# Tuning a minibinder against Treponema ComJ

The target was the competence protein ComJ from Treponema, possibly a single domain of it: MKELDLSYKQFCIFNIGLDNPFNDWTDIQVQQGFSIRKESIAVMTISEAGILVVDILEEDIIIECSQRIIEFEFFVEANGVEIATITNSFQIQLKNGRYKIRIQLCSEYDGKDTCYISFLKLQQDERLPRYLKYDEEITKLTNFVLDGKSAT

The starting design was a 67-residue minibinder: KKTVEEILEEIKEEVKKSGKKDPFKPKNLLRKLVKEVEEISEEPEEFREKVKEVIREVREELKEENQ

Predicted structure:
């Protein structure tokens, strides 16, 4: 398990070495709970600030305490990804290829969140991104906005 | 050549700028400043705690102003 310092109510996942990896957020992207572009996924957390514990799961399981669950398609092309907040980050080594990334968010109390991340095989006919579980902060949209931009 | 103190002041200024206009949106410049200081600091864990506290304090002040 790794700990990130949480601020700005988000963390990012991106290919190792990506310059300017944080994304801009429009109002619609805040409503949908993420800002995604080809190279980087920014994910809204439950707590605004505090500690984010990141636990990488090897299995295709749903964590019982999860309050929000979302899945993304992502192409790993740098033999791994970096998971980051503003203040710190860590890297995960992964074979290059296309993944379904499942992110499950739990909050123990305001300022203490846990994020469970799985890198799964992408199945045929899956439509991604998708929520498996919404909470009160996420607006259910008919279509997500997927053309995120790097933050300036 | 910038000192740790000079970079911390730049971080504080960037947090104030982003928090007033885009309270949800951190800038890539802020991340670069944090990484720059971490690379030159002899005690990176203490520096990281200072950065975390600066970000928290400035953002709390901005929330009070917006109420």
């Amino acid at each position: 398990m790794k700990e990130l310092d949480l601020s700005y109510k988000q963390f990012c996942i991106f290919n190792i070495g990506l310059d300017n990896p944080f994304n801009d957020w429009t109002d619609i992207q805040v409503q949908q709970g993420f800002s995604i572009r080809k190279e980087s996924i920014a994910v809204m957390t439950i707590s605004e600030a505090g500690i984010l514990v990141v636990d990488i799961l090897e299995e295709d399981i749903i964590i019982e305490c999860s309050q929000r669950i979302i899945e993304f398609e992502f192409f790993v092309e740098a033999n791994g990804v970096e998971i980051a907040t503003i203040t710190n980050s860590f890297q995960i080594q992964l074979k290059n290829g296309r993944y379904k990334i499942r992110i499950q968010l739990c909050s123990e109390y305001d300022g203490k969140d846990t994020c469970y991340i799985s890198f799964l095989k992408l199945q045929q006919d899956e439509r991604l991104p998708r929520y498996l579980k919404y909470d009160e902060e996420i607006t259910k949209l008919t279509n997500f906005v997927l053309d995120g931009k790097s933050a300036t | 050549k910038k000192t740790v103190e000079e970079i911390l002041e730049e971080i504080k200024e960037e947090v104030k700028k982003s928090g007033k206009k885009d309270p949800f949106k951190p800038k890539n410049l802020l991340r670069k400043l944090v990484k720059e200081v971490e690379e030159i600091s002899e005690e990176p864990e203490e520096f990281r705690e200072k950065v975390k506290e600066v970000i928290r304090e400035v953002r709390e002040e901005l929330k009070e102003e917006n109420q």

The site consisted mostly of target loops. The binder's loop around F24 lay against target Y8, K9, Q10 and W25. Its second helix met target N20, F22, I86 and T87, while its third offered positive side chains to target D5 and E48.

All structures and outcomes here were computed, so experiments might tell a different story. Each step made substitutions in the parent, the best binder design up to that point.

## Step 1: K27S

Loop residue K27 rested against target T152. With serine there, the design ranked higher and became the parent. S27 only brushed target F22, I86 and T152, while binder R59 gained a hydrogen bond to the target's S7 backbone. A short side chain may have let the loop settle better.

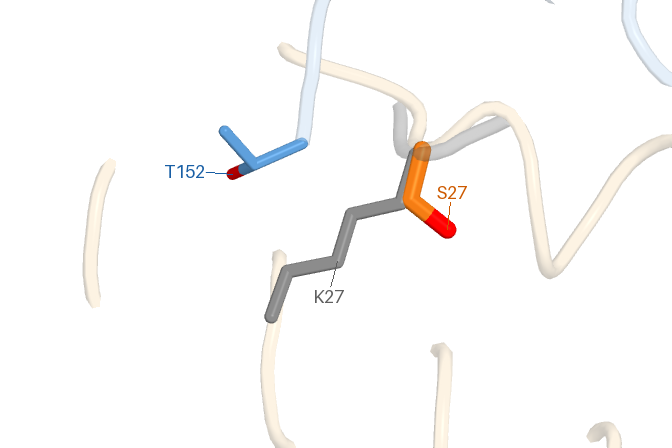
K27S beside target T152, with the old side chain gray, the new one orange and the target blue. Dashes in these pictures mark polar contacts in a single prediction; some don't hold up in repeat predictions, and the text doesn't count them.

## Step 2: L30Y

In helix 2, L30 nestled against target Y8 and I86. Tyrosine ranked far lower, and the binder could not be placed reliably. Its larger, hydroxyl-tipped ring may not have fitted this hydrophobic patch.

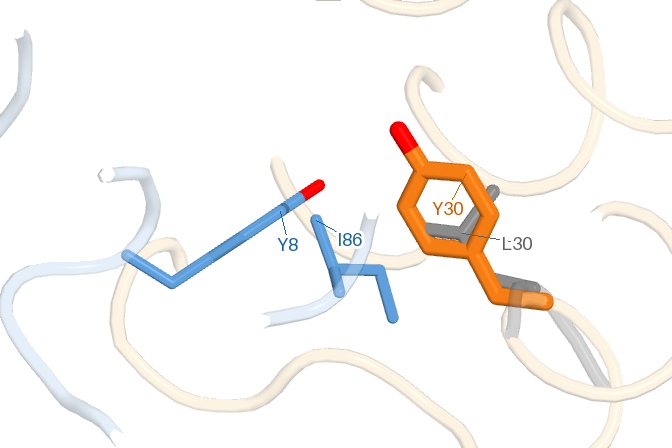
L30Y with target Y8 and I86.

## Step 3: G19S

Loop residue G19 had no consistent contact with the target. Serine left the ranking essentially unchanged and was not kept. It grazed target Y8, apparently too lightly to matter.

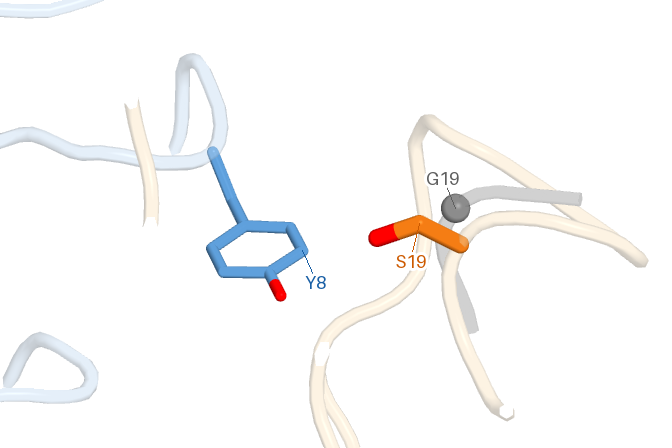
G19S near target Y8.

## Step 4: R59Q

In helix 3, R59 lay against target Y8 and hydrogen-bonded to the S7 backbone. Glutamine ranked about level, so the parent stayed. Q59 kept only the Y8 contact, suggesting that the hydrogen bond and charge were dispensable in this parent.

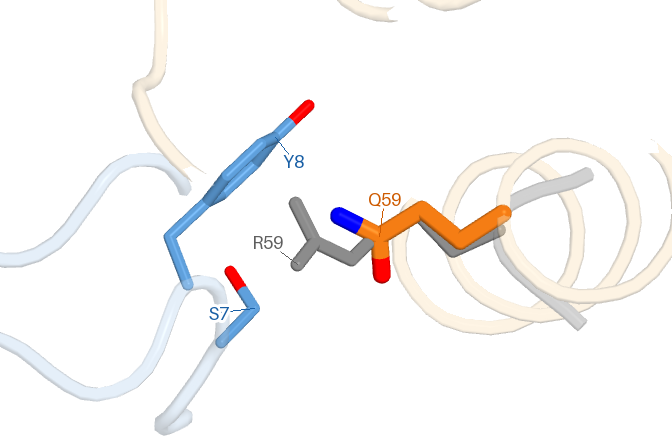
R59Q with target S7 and Y8.

## Step 5: S27G and R59E

Binder S27 skimmed target F22, I86 and T152, and binder R59 engaged target S7 and Y8. The pair ranked lower. G27 kept its light contacts, but E59 lost the S7 bond and loosened against Y8, and binder K63 lost its salt bridge to target E48. Added negative charge near E48 could be responsible, as could glycine's flexibility.

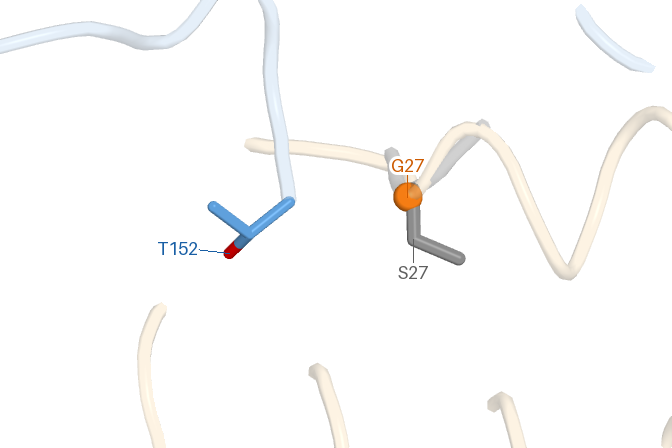
S27G near target T152.

## Step 6: K32Y and R48N

K32 in helix 2 formed a salt bridge with target D19 and a hydrogen bond with N20. R48 in helix 3 leaned on target T87 and N88. This variant ranked lower. Y32 hydrogen-bonded to D19 and the N20 backbone, while N48 scarcely reached T87. Lost charge pairing or lost packing may have been the cost.

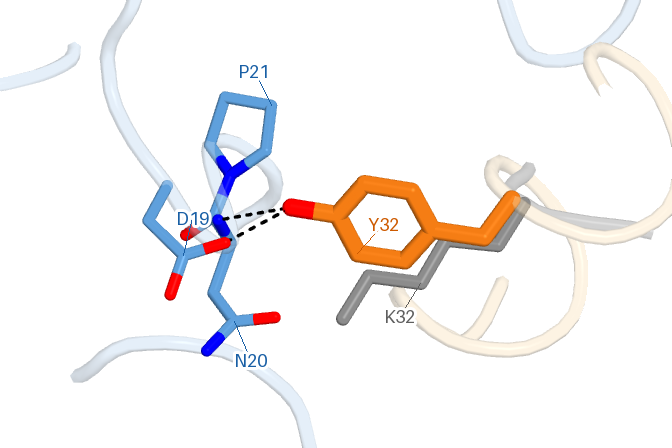
K32Y with target D19, N20 and P21.

## Step 7: N28S and R59Y

N28 in helix 2 sat against target N20 and F22, hydrogen-bonding to S150 and the F22 and A151 backbones. Binder R59 met target S7 and Y8. The result ranked far lower and had no dependable binding pose. Serine may have been too short for asparagine's network, though the tyrosine could also have contributed.

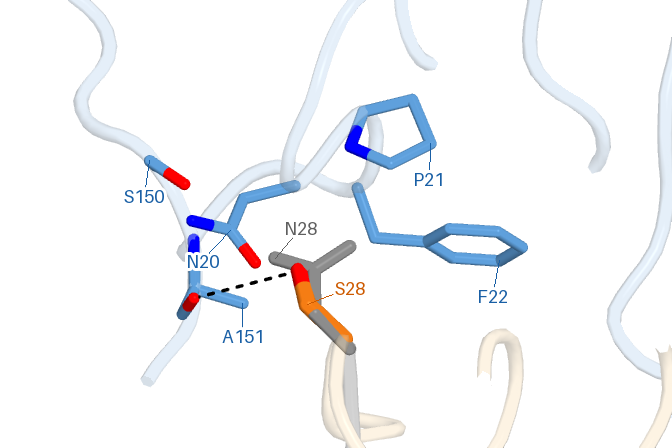
N28S among target N20, P21, F22, S150 and A151.

## Step 8: L30F and R59K

Binder L30 and R59 both touched target Y8, with L30 also meeting target I86 and R59 target S7. Together the substitutions ranked lower. Both new residues kept those partners, so their contacts explain little, although binder K63 lost its salt bridge to target E48.

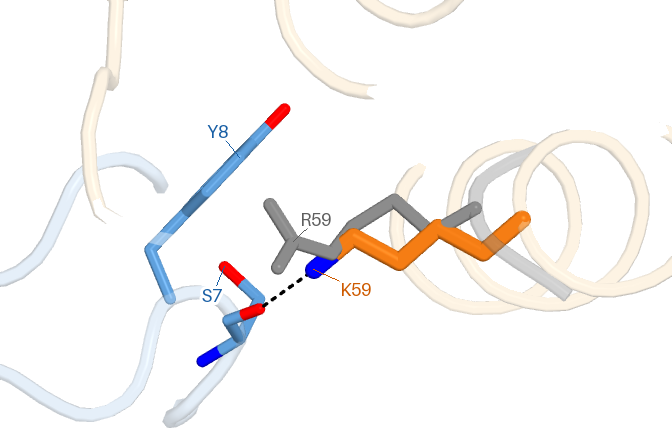
R59K with target S7 and Y8.

## Step 9: I55N

I55 in helix 3 made only glancing contact with target S7, Y8 and I86. Asparagine ranked far lower, leaving the binder's placement uncertain. Isoleucine probably supported hydrophobic packing between the helices and the site, a role that a polar amide fills poorly.

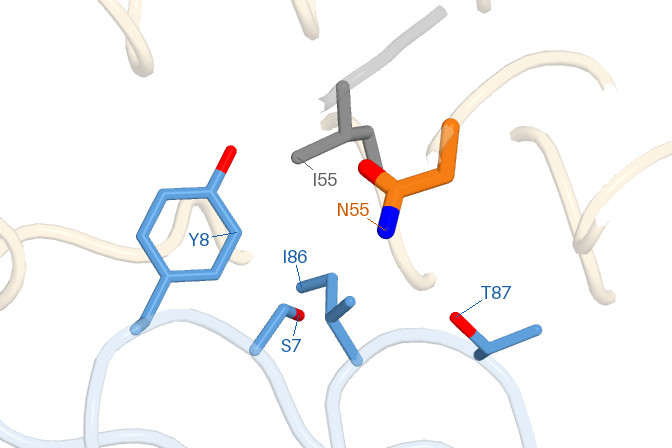
I55N with target S7, Y8, I86 and T87.

## Step 10: S18V and N28R

S18 in helix 1 grazed target Y8, while binder N28 hydrogen-bonded to target F22, S150 and A151. The combination ranked lower. V18 had no lasting target contact. R28 gave up those bonds and paired with target D19, while binder K32 lost its bonds to target D19 and N20. The new salt bridge may simply have displaced an existing one.

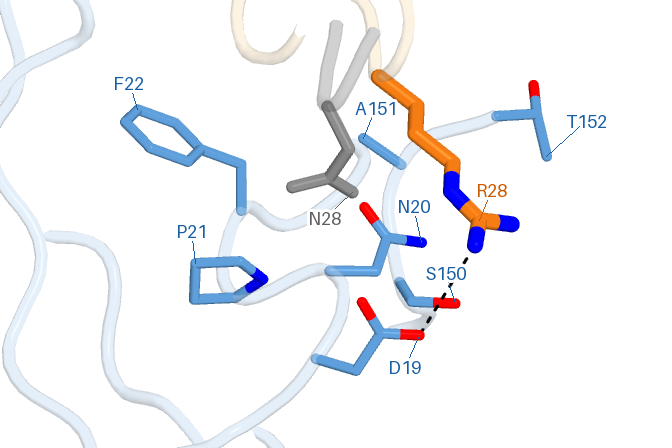
N28R amid target residues including D19, N20, F22, S150 and A151.

## Step 11: P26D and I55P

Loop residue P26 fitted against target Y8, Q10, F22 and I86, and binder I55 brushed target S7, Y8 and I86. The design ranked lower. D26 only skimmed target T152, while P55 rested on Y8. Aspartate probably suited the largely hydrophobic patch poorly, and proline may have strained helix 3.

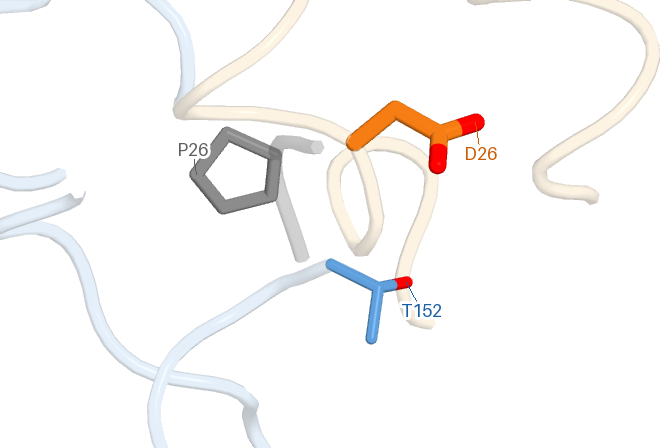
P26D near target T152, with the old binder laid onto the new pose.

## Step 12: D22P and P26A

In the binder's loop, D22 lightly touched target W25, and P26 met target Y8, Q10, F22 and I86. This pair ranked higher and was carried forward. P22 lay against target K9 and E48, and A26 retained F22 and I86. Binder P23 took over contacts with target K9 and W25 from binder F24. Moving the proline seems to have reshaped the loop, though neither substitution was tested alone.

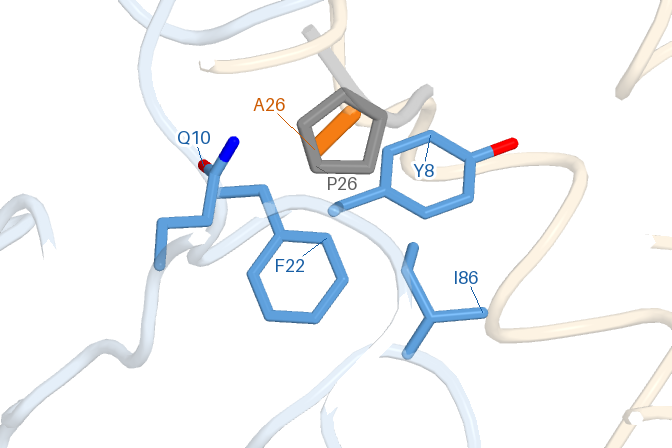
P26A with target Y8, Q10, F22 and I86.

## Step 13: V34I and I55P

V34 in helix 2 touched target T87, and binder I55 now sat against target S7 and Y8. The variant ranked far lower. I34 added target I86, P55 kept only Y8, and binder P22 and P23 lost contact with target E48 and K9, respectively. As in step 11, a proline in helix 3 was a plausible cause.

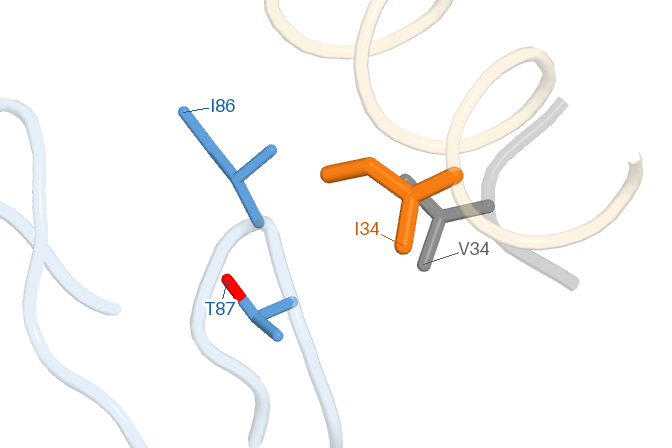
V34I with target I86 and T87.

## Step 14: L8W and E38K

Neither L8 in helix 1 nor E38 in helix 2 consistently touched the target. The design ranked far higher and became the parent. W8 still made no regular target contact and K38 merely grazed target N88, so contacts do not explain the gain. Tryptophan might have stabilized the binder, or lysine might have complemented the acidic target.

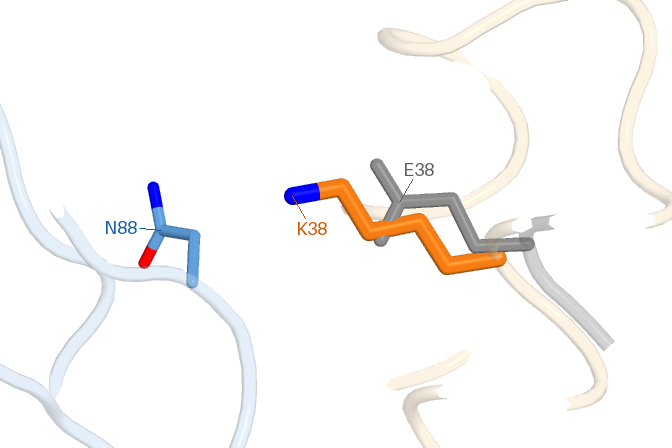
E38K near target N88.

## Step 15: V15I and R59H

V15 in helix 1 brushed target Y8. Binder R59 now formed a salt bridge with target E48 alongside its bond to target S7. These substitutions ranked far lower. I15 still brushed Y8, while H59 lay against it without either of arginine's bonds. Binder P22 also lost target K9 and E48. Arginine's reach and charge may have mattered more here than in step 4, although V15I could share the blame.

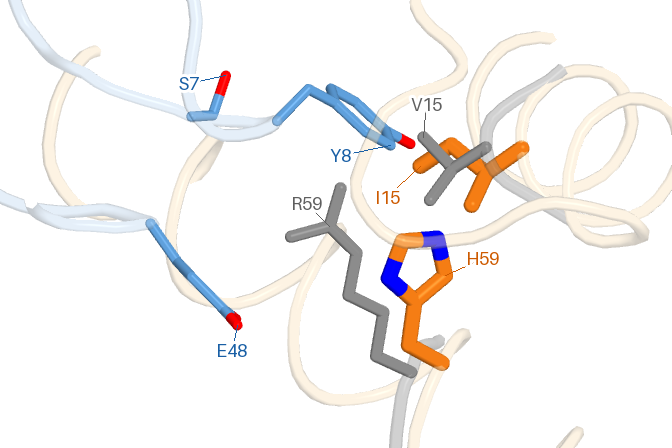
R59H and V15I with target S7, Y8 and E48.

## Step 16: R48W

In this parent, R48 lay against target D5 and formed a salt bridge with it. Tryptophan ranked far lower. It settled against target T87 and N88 instead, which apparently could not compensate for the lost charge pair.

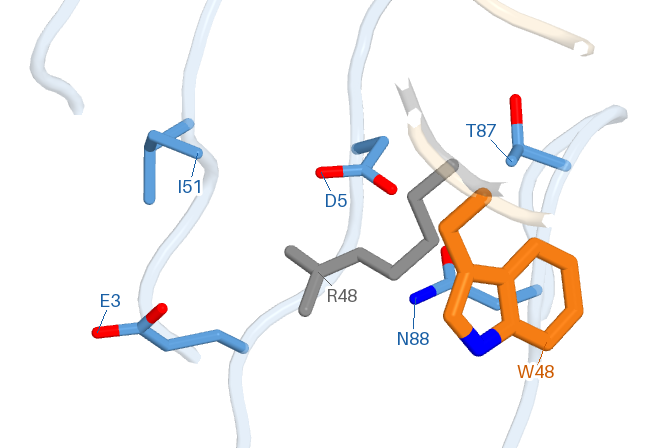
R48W with target E3, D5, I51, T87 and N88.

## Step 17: F24M and V34S

Loop residue F24 pressed against target Y8 and E48, with backbone hydrogen bonds to Y8 and Q10. Binder V34 touched target I86. The pair ranked far lower, and no reliable complex emerged. Losing the ring may have unsettled the loop, while serine offered I86 less hydrophobic surface.

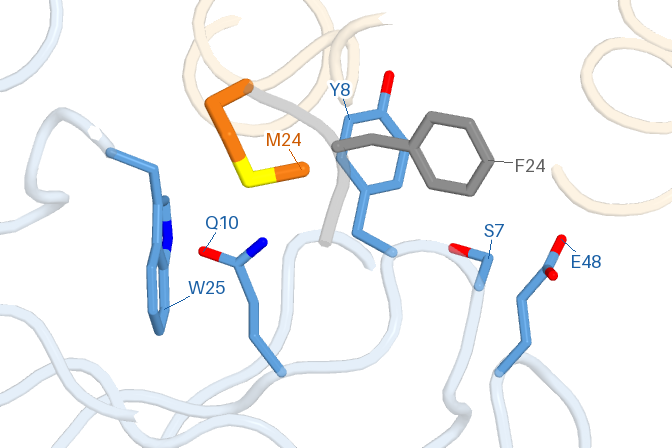
F24M with target S7, Y8, Q10, W25 and E48, the variant laid onto the earlier design's pose.

## The resulting design

The best design came from step 14. It carried L8W, D22P, P26A, K27S and E38K, ranked far higher than the start, and had a confidently predicted interface.

Its sequence was: KKTVEEIWEEIKEEVKKSGKKPPFKASNLLRKLVKEVKEISEEPEEFREKVKEVIREVREELKEENQ

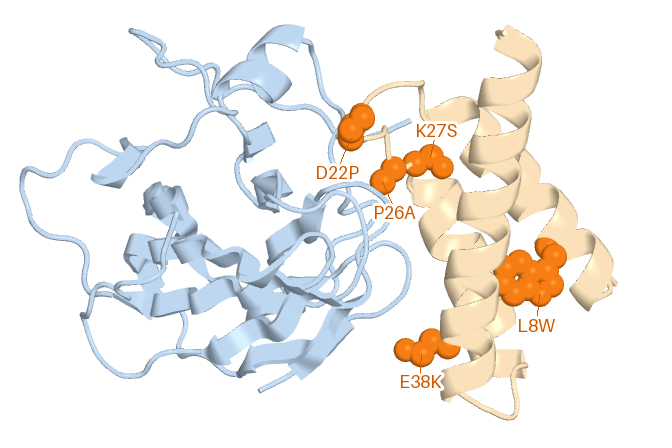
The whole final complex, with the target pale blue, the binder pale orange and side chains that differ from the start as orange spheres.

## What ComJ wants from a binder

The predictions favor aliphatic side chains around target Y8 and I86, supplied by binder L30, V34 and I55. Beside them, they favor asparagine at binder position 28, whose amide hydrogen-bonded to target F22, S150 and A151.

In the binder's loop, the favored arrangement combines P22, P23 and aromatic F24 with small residues at 26 and 27. Long, positive side chains suit the acidic parts of the site: binder R31 paired with target E82, binder R48 and K52 with target D5, and binder R59 with target E48. Binder W8 and K38 are favored as a pair, despite having little direct contact.

The clearest things to avoid in the binder, each tested alone, are tyrosine at 30, asparagine at 55 and tryptophan at 48. With less certainty, since they came in paired substitutions, the predictions also disfavor phenylalanine at 30, proline at 55, acidic residues at 26 or 59, and replacing F24 or N28.